# Editing a minibinder against a Duganella response regulator

The target was a response regulator from an unclassified Duganella, possibly a single domain of the protein.

Target sequence: MHYNQGADCSPLAQCHSTGAKGNFMQPATPQPAGGSVELLGERPRRVIVLDDNEDVANILHDLLTVLGYEVSCHYSASAALAGITAFNPDVCISDLDMPKMNGFEFARAARAIPHSCHLLLIAHSGYDSPASQQAAFEAGFDKYLSKSASVESIIQSIGPSRFFSRD

Starting minibinder, 66 residues: MSEEMEELLRRLEKLIRRIKRIERRYRRRGRGGGRPVKELNILYPMAEEAYKIIMRELRKRARKKQ

Here is the predicted structure of the unmutated complex.
Amino acid sequence: MHYNQGADCSPLAQCHSTGAKGNFMQPATPQPAGGSVELLGERPRRVIVLDDNEDVANILHDLLTVLGYEVSCHYSASAALAGITAFNPDVCISDLDMPKMNGFEFARAARAIPHSCHLLLIAHSGYDSPASQQAAFEAGFDKYLSKSASVESIIQSIGPSRFFSRD
Amino acid sequence: MSEEMEELLRRLEKLIRRIKRIERRYRRRGRGGGRPVKELNILYPMAEEAYKIIMRELRKRARKKQ
Repeated sequence: MHYNQGADCSPLAQCHSTGAKGNFMQPATPQPAGGSVELLGERPRRVIVLDDNEDVANILHDLLTVLGYEVSCHYSASAALAGITAFNPDVCISDLDMPKMNGFEFARAARAIPHSCHLLLIAHSGYDSPASQQAAFEAGFDKYLSKSASVESIIQSIGPSRFFSRD
Repeated sequence: MSEEMEELLRRLEKLIRRIKRIERRYRRRGRGGGRPVKELNILYPMAEEAYKIIMRELRKRARKKQ
């Protein structure tokens, strides 16, 4: 009740950052993998990966897929924006430094998509400065990850997968 | 070890080999502005770390199933 009626973005209000709240999709029909994951009731999050370096995007896609996420990868901001509608992700991890439409412009456009307030936007940058982080949050990102961040940090930022759940 | 565990480990090993091949290709070119090679060098340790994390998680599940 509370997150659907009181936590919904009003038609005219912009979505708030919700790194820890109300960001869960309704359960998809998850395939139990055996073991205790079923008892937690968690479903794997659906992740968009966006990076104009195709090798980086493809490797990150394969990495997150092996870690138990449902993943779609894209090499341009425009393709990723179309993917938000087509793939219906829980999370989007986006590079900031991209040609044509950069990650800040991507985040602003993603937030303009109706009903996107539940989408977790994570900036994934090789540059790490207070100014870059502030600009990312102002553009609509919820979290900021260095590209040198540990895999454990990435999993914690994304949330549950087939193999990993919240405590 | 379950069949699923073995498949995941095989996929991780293939991913690590793929990263090594891509890195060597970029090193042979010697250019590219540095950004593609730098980003790939970050991804290689991530794939190895992911292997360790998956192994630890699968061992936890094996203990719970007995």

Every structure and binding outcome described here was predicted by a computer model, and none was measured.

1. K64S, near the end of the binder's second helix, left predicted affinity about where it started. The edit traded a long, positive side chain for a small polar one. Neither version could be placed reliably on the target, so there were no contacts to compare, and the starting design remained the parent for the next edit.

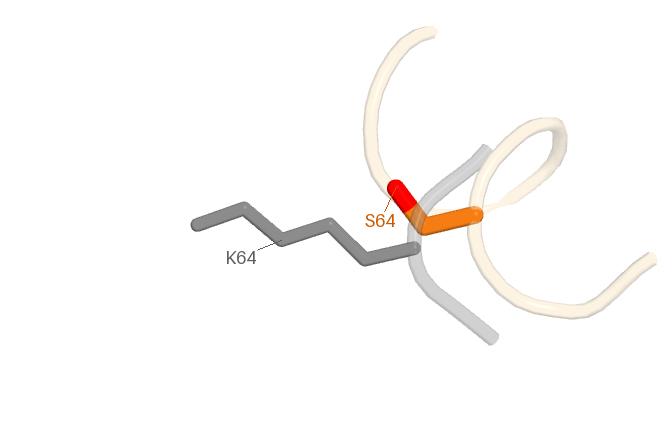
K64S with the old binder laid onto the new pose, the old side chain in gray and the new in orange; target residues, blue in close-ups, are too distant to appear here. In every panel, a dashed line is a polar contact in that particular model; the text counts only contacts that most of the models share.

2. A50E, also in the second helix, brought a predicted loss and was dropped. A charged glutamate may have been harder to accommodate than the small alanine, but the binding mode was uncertain both before and after, so that remained a guess.

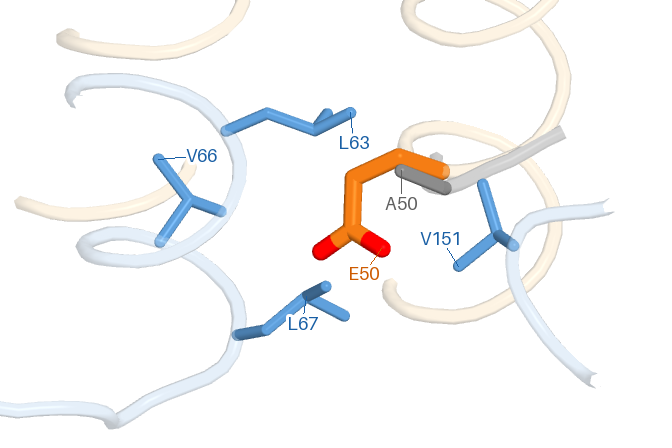
A50E with target residues L63, V66, L67 and V151.

3. R11I, in the first helix, scored level with the parent. The new isoleucine rested against target V66, a natural pairing of branched hydrophobic side chains, whereas the parent had no dependable position on the target. That contact brought no clear advantage, and R11 stayed.

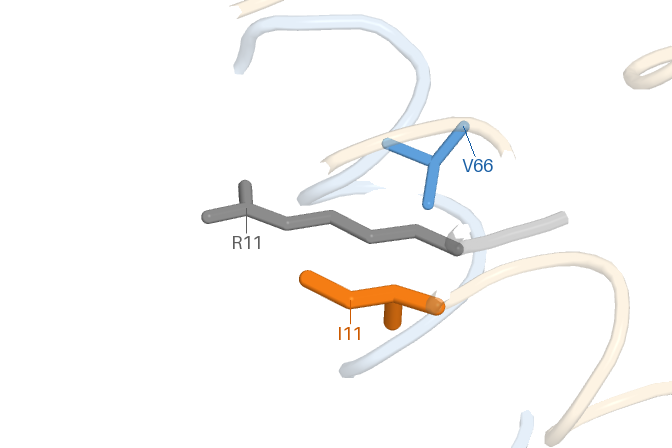
R11I with target residue V66.

4. E57Q made no real difference to predicted affinity and was not kept. It removed a negative charge from the second helix while preserving the side chain's size. With either residue, the model could not settle where the binder sat.

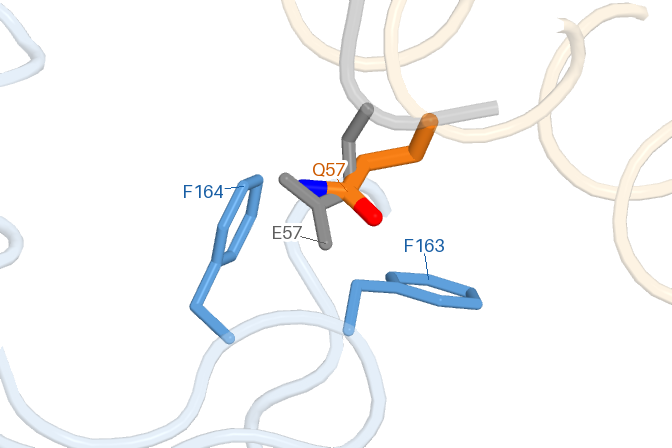
E57Q with target residues F163 and F164.

5. With I22K in the first helix, predicted affinity increased. The binder now had a defined position, in which K22 lay against target D55 and formed a salt bridge with it. Isoleucine has nothing to offer a carboxylate, so a flexible, positive side chain probably helped anchor the helix at this acidic spot. This design became the parent.

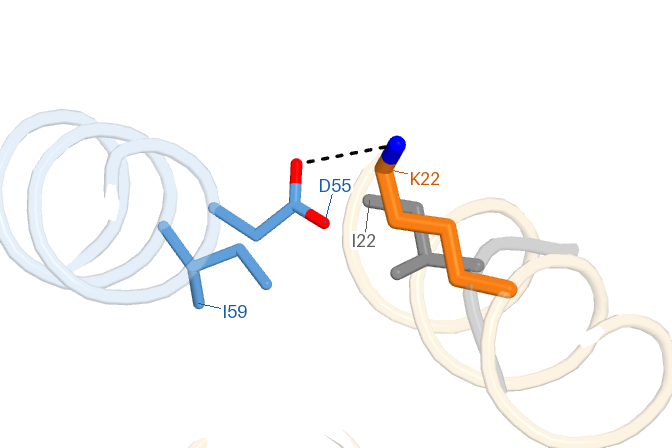
I22K with target residues D55 and I59.

6. L12F and L15I in the first helix, with L43M in the second, scored about the same as the parent and were set aside. Binder residue 12 moved from target V66 to L63, while residue 15 kept target D62 and L63 but lost I59. Binder residue 43 kept target I59 and exchanged V56 for L60, and binder A47 gained a contact with target L63. This largely hydrophobic stretch of the target seemed to accept more than one arrangement of nonpolar side chains.

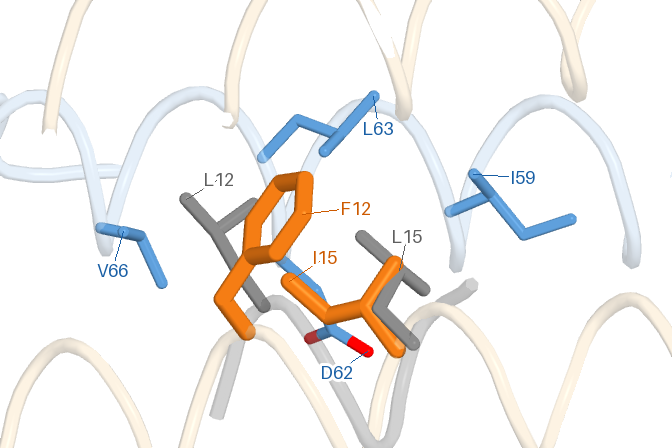
L15I and L12F with target residues I59, D62, L63 and V66.

7. E13N, K20R and M46Q together left predicted affinity essentially unchanged. First-helix positions 13 and 20 had no lasting contact with the target in either form. In the second helix, M46 had touched target L63, V151 and I154. Q46 kept V151 and hydrogen bonded to the target backbone at K147 and A149, while binder I42 picked up target S148. The new polar contacts may have roughly repaid the lost packing. None of the edits was kept.

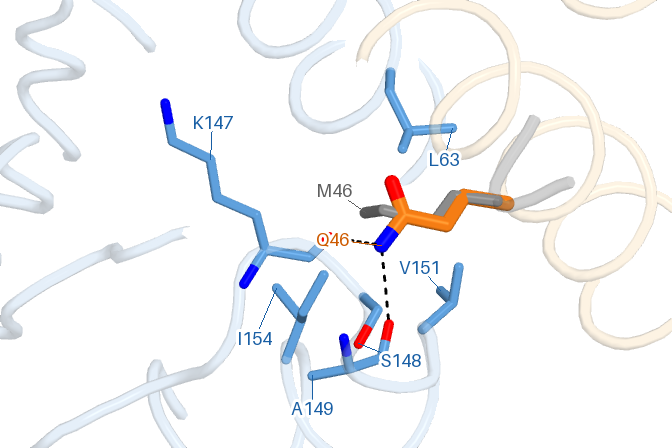
M46Q with target residues L63, K147, S148, A149, V151 and I154.

8. L40E, M46W and I54Y, all in the second helix, caused a large predicted loss and were discarded. In the parent, L40 had grazed target I59, M46 had nestled among target L63, V151 and I154, and I54 had leaned on target F164. After the edits, the binder could no longer be placed reliably. Tryptophan may have been too bulky for the space methionine filled, but the added charge at 40 or the larger ring at 54 could also have been responsible.

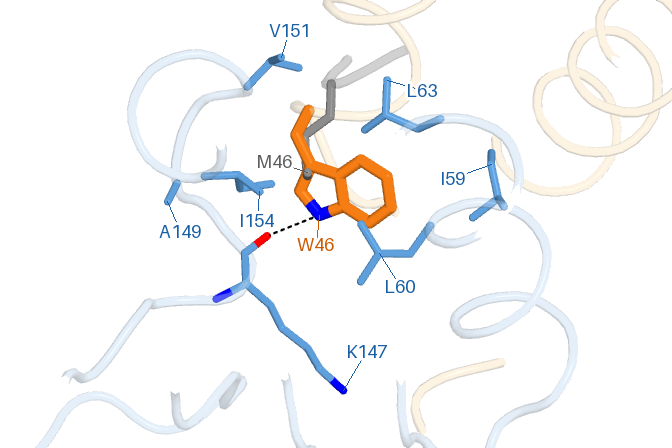
M46W with target residues I59, L60, L63, K147, A149, V151 and I154.

9. R18E, a charge reversal in the first helix, scored on a par with the parent. R18 had formed a salt bridge with target D62, whereas E18 made no persistent contact with the target. The bridge apparently contributed little, as is common for charge pairs exposed to water. The parent kept its arginine.

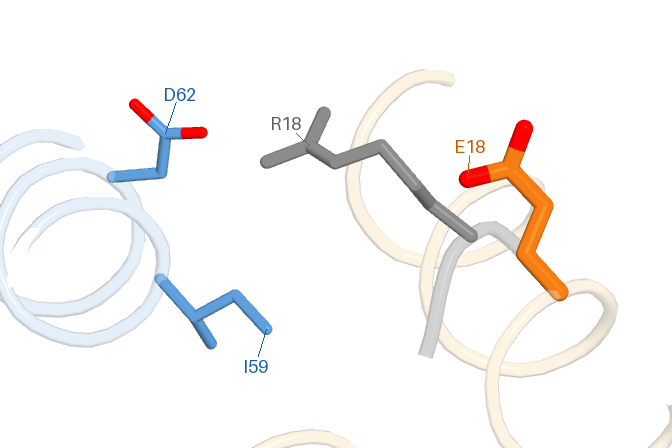
R18E with target residues I59 and D62.

10. Predicted affinity held steady with I53L in the second helix, and the edit was not adopted. Isoleucine had touched target V151 and F164, while leucine touched V151 and E152. Elsewhere, binder R35 lost a hydrogen bond to the backbone of target D97. The two side chains differ only in branching, and either seemed adequate here.

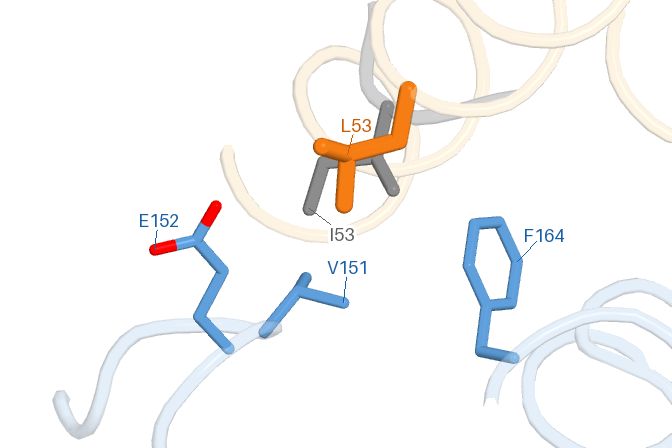
I53L with target residues V151, E152 and F164.

11. Y26K in the first helix, with E49D and E57P in the second, scored far below the parent and was rejected. Y26 had hydrogen bonded to target D55, and E57 had rested on target F164. E49 had lain against target S150 and V151, with a hydrogen bond to the V151 backbone. No trustworthy binding mode survived the edits. Proline tends to break helices, which made E57P a plausible cause, although its effect could not be separated from the others.

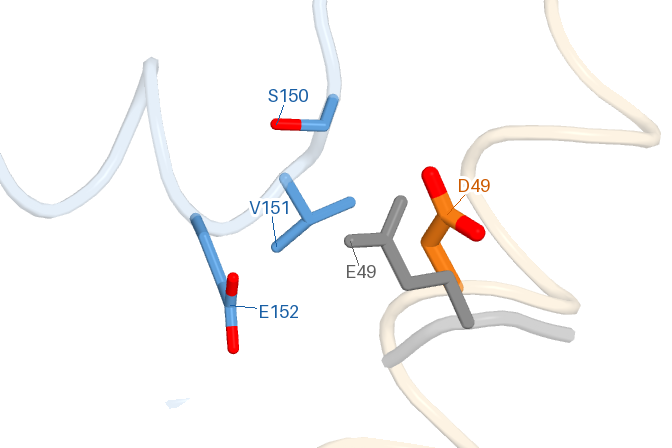
E49D with target residues S150, V151 and E152.

12. P45R, in the second helix, produced a large predicted gain and gave a new parent. Neither residue held a steady contact with the target, so direct contacts did not explain it. Elsewhere, binder R35 switched its salt bridge from target D52 to D97, and binder R61 lost a hydrogen bond to the backbone of target F163. Proline lacks the backbone NH that a helix uses for hydrogen bonding, so removing it may have steadied the segment carrying binder L43, M46 and E49.

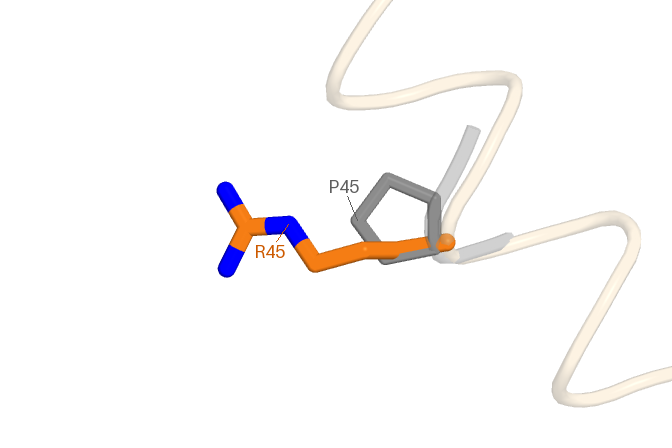
P45R, with no target residue near enough to be drawn.

13. R18K in the first helix, with M46D and E49A in the second, gave neither a predicted gain nor a loss, and the parent stood. K18 preserved the salt bridge with target D62. The shorter D46 kept target V151 but lost L63 and I154, and A49 still touched target V151 without the backbone hydrogen bond. The contacts did not reveal why these losses cost so little.

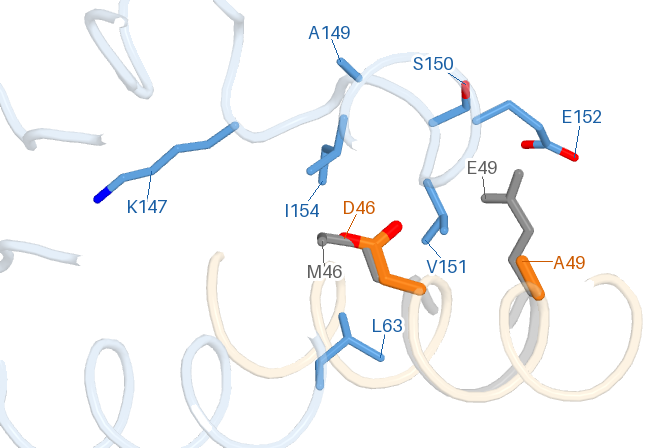
M46D and E49A with target residues including L63, S150, V151 and I154.

14. With L15F in the first helix and L40W in the second, predicted affinity decreased sharply, and both edits were dropped. L15 had sat against target I59, D62 and L63, but F15 met D55 and I59. Binder residue 40 went from brushing target I59 to brushing D55. The whole binder shifted, bringing its E39, L43 and M46 into contact with target N53, D55 and L60, respectively. Meanwhile, binder E4 lost its salt bridge with target R162, and both E4 and L8 came away from target F163. One or both aromatic rings were probably too large for the original fit.

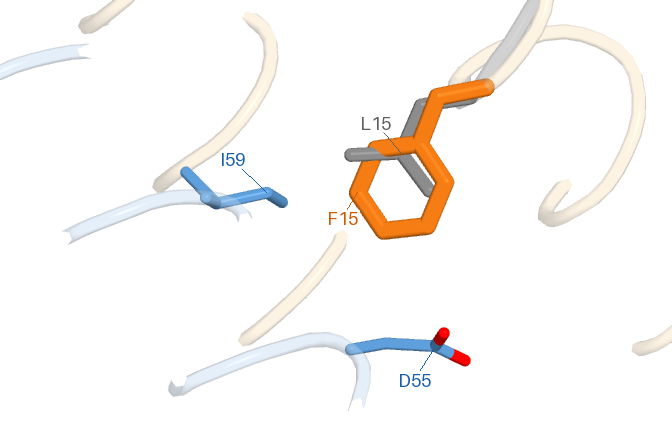
L15F with target residues D55 and I59, the old binder laid onto the new pose.

15. I42N and I53L, both in the second helix, scored above the parent and were carried forward. I42 had simply rested against target K147, while N42 kept that contact and added a hydrogen bond to its backbone. L53 retained target F164 but gave up V151 and E152. A small amide suits the exposed backbone of a loop, and I53L alone had been neutral in design 10, so I42N seemed the likelier contributor. That earlier test used a different parent, however, leaving the credit uncertain.

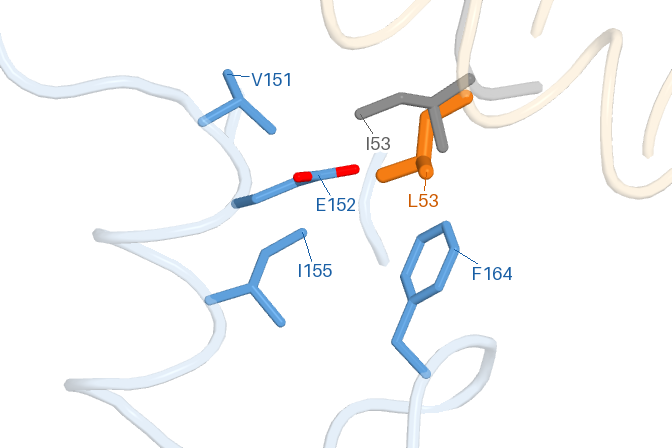
I53L with target residues V151, E152, I155 and F164.

16. L8E in the first helix and E49D in the second roughly matched the parent and were not retained. E8 kept leucine's contacts with target V66 and F163 and added a salt bridge to target R162. The shorter D49 lost target S150 and the backbone hydrogen bond to V151, which it now only skimmed. Binder I54 gained target F164, and binder R11 lost target V66. These changes may have cancelled out. The result also suggested that E49D alone had not caused the loss in design 11.

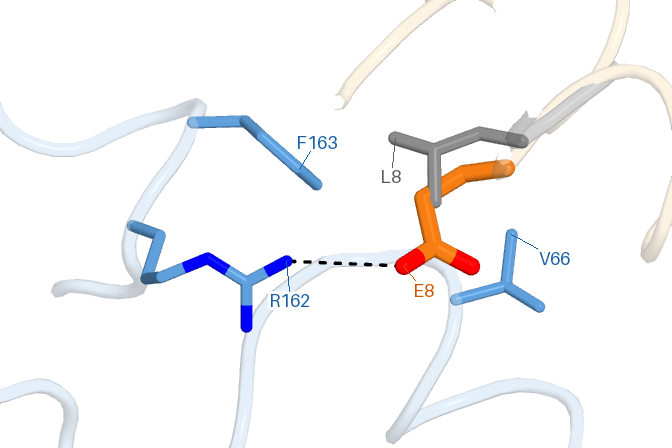
L8E with target residues V66, R162 and F163.

17. L8Q in the first helix, with P36T and M46Q in the second, increased predicted affinity, and this design became the parent. Q8 stayed against target V66 and F163. T36 hydrogen bonded to target N53, which proline had scarcely reached. Q46 gave up target L63, kept I154, added V151 and hydrogen bonded to the backbone of K147 and A149. Binder M1 and I54 also gained contacts with target F163 and F164, respectively. Better polar pairing and the removal of another helical proline may both have helped, but no edit was tested alone, and M46Q had also appeared in the neutral design 7.

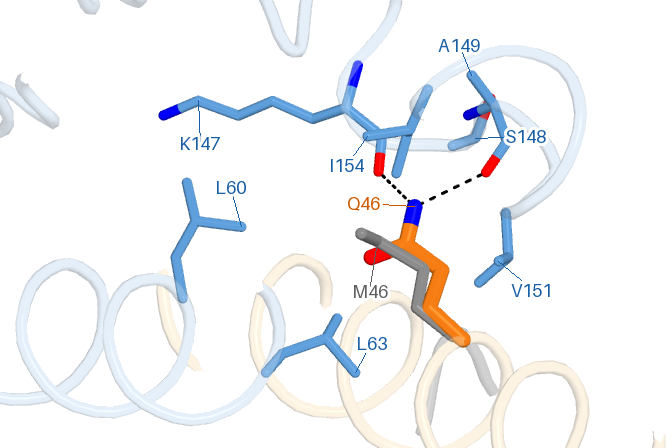
M46Q with target residues L60, L63, K147, S148, A149, V151 and I154.

18. M5L, early in the first helix, had no appreciable effect on predicted affinity and was left out. Leucine lay against target F163 just as methionine had, suggesting that either hydrophobic side chain could cover the ring.

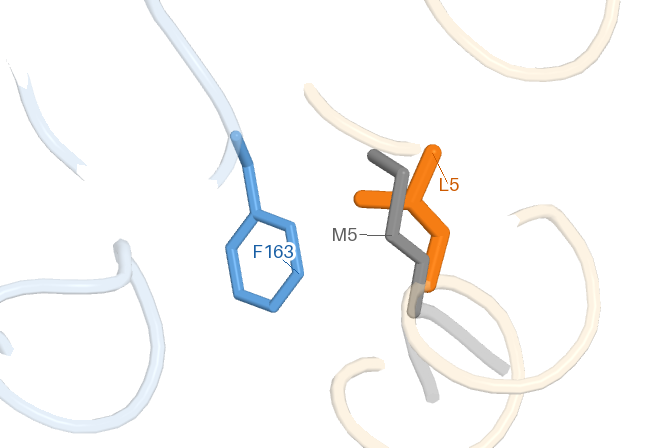
M5L with target residue F163.

The best design overall was design 17, which carried L8Q, I22K, P36T, I42N, P45R, M46Q and I53L. It scored far above the starting design, and its interface was modelled with confidence.

Final sequence: MSEEMEEQLRRLEKLIRRIKRKERRYRRRGRGGGRTVKELNNLYRQAEEAYKLIMRELRKRARKKQ

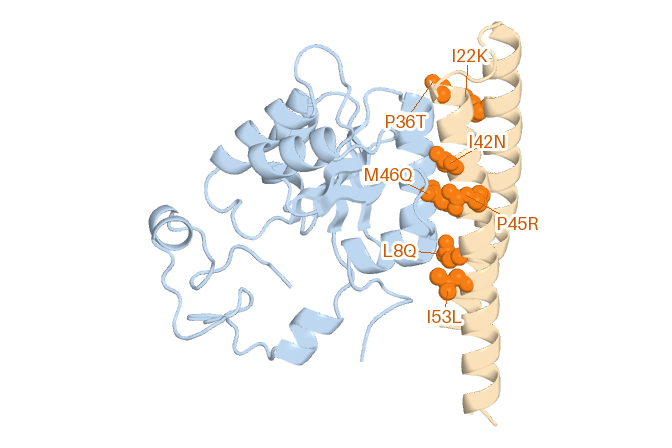
The final complex, with the target in pale blue, the binder in pale orange and the side chains that differ from the start as orange spheres.

Against this target, the predictions favored a hydrophobic center built from medium-sized aliphatic side chains. Binder L12, L15, I19 and L43 covered the target helix bearing V56, I59, L60, L63 and V66, with the small binder A50 against target L67. Binder M1, M5 and Q8 covered target F163, while binder L53, I54 and E57 covered F164.

Around that center, the predictions favored matched polar groups and a second helix free of proline. The gains traceable to single edits came from lysine at binder position 22, facing target D55, and from replacing P45 with arginine, which in the final design hydrogen bonded to the backbone of target S148. Neutral polar side chains featured in the combined gains: binder T36 at target N53, and binder N42 and Q46 along the target loop from K147 to A149. The charges at binder positions 18 and 49 appeared to matter less.

The predictions disfavored glutamate at binder position 50, although that was tested before the binder had a settled position. They also went strongly against designs with larger aromatic residues at 15, 40, 46 or 54, glutamate at 40, lysine at 26 or proline at 57. Those edits came in groups, so each is a risk to avoid rather than an established cause.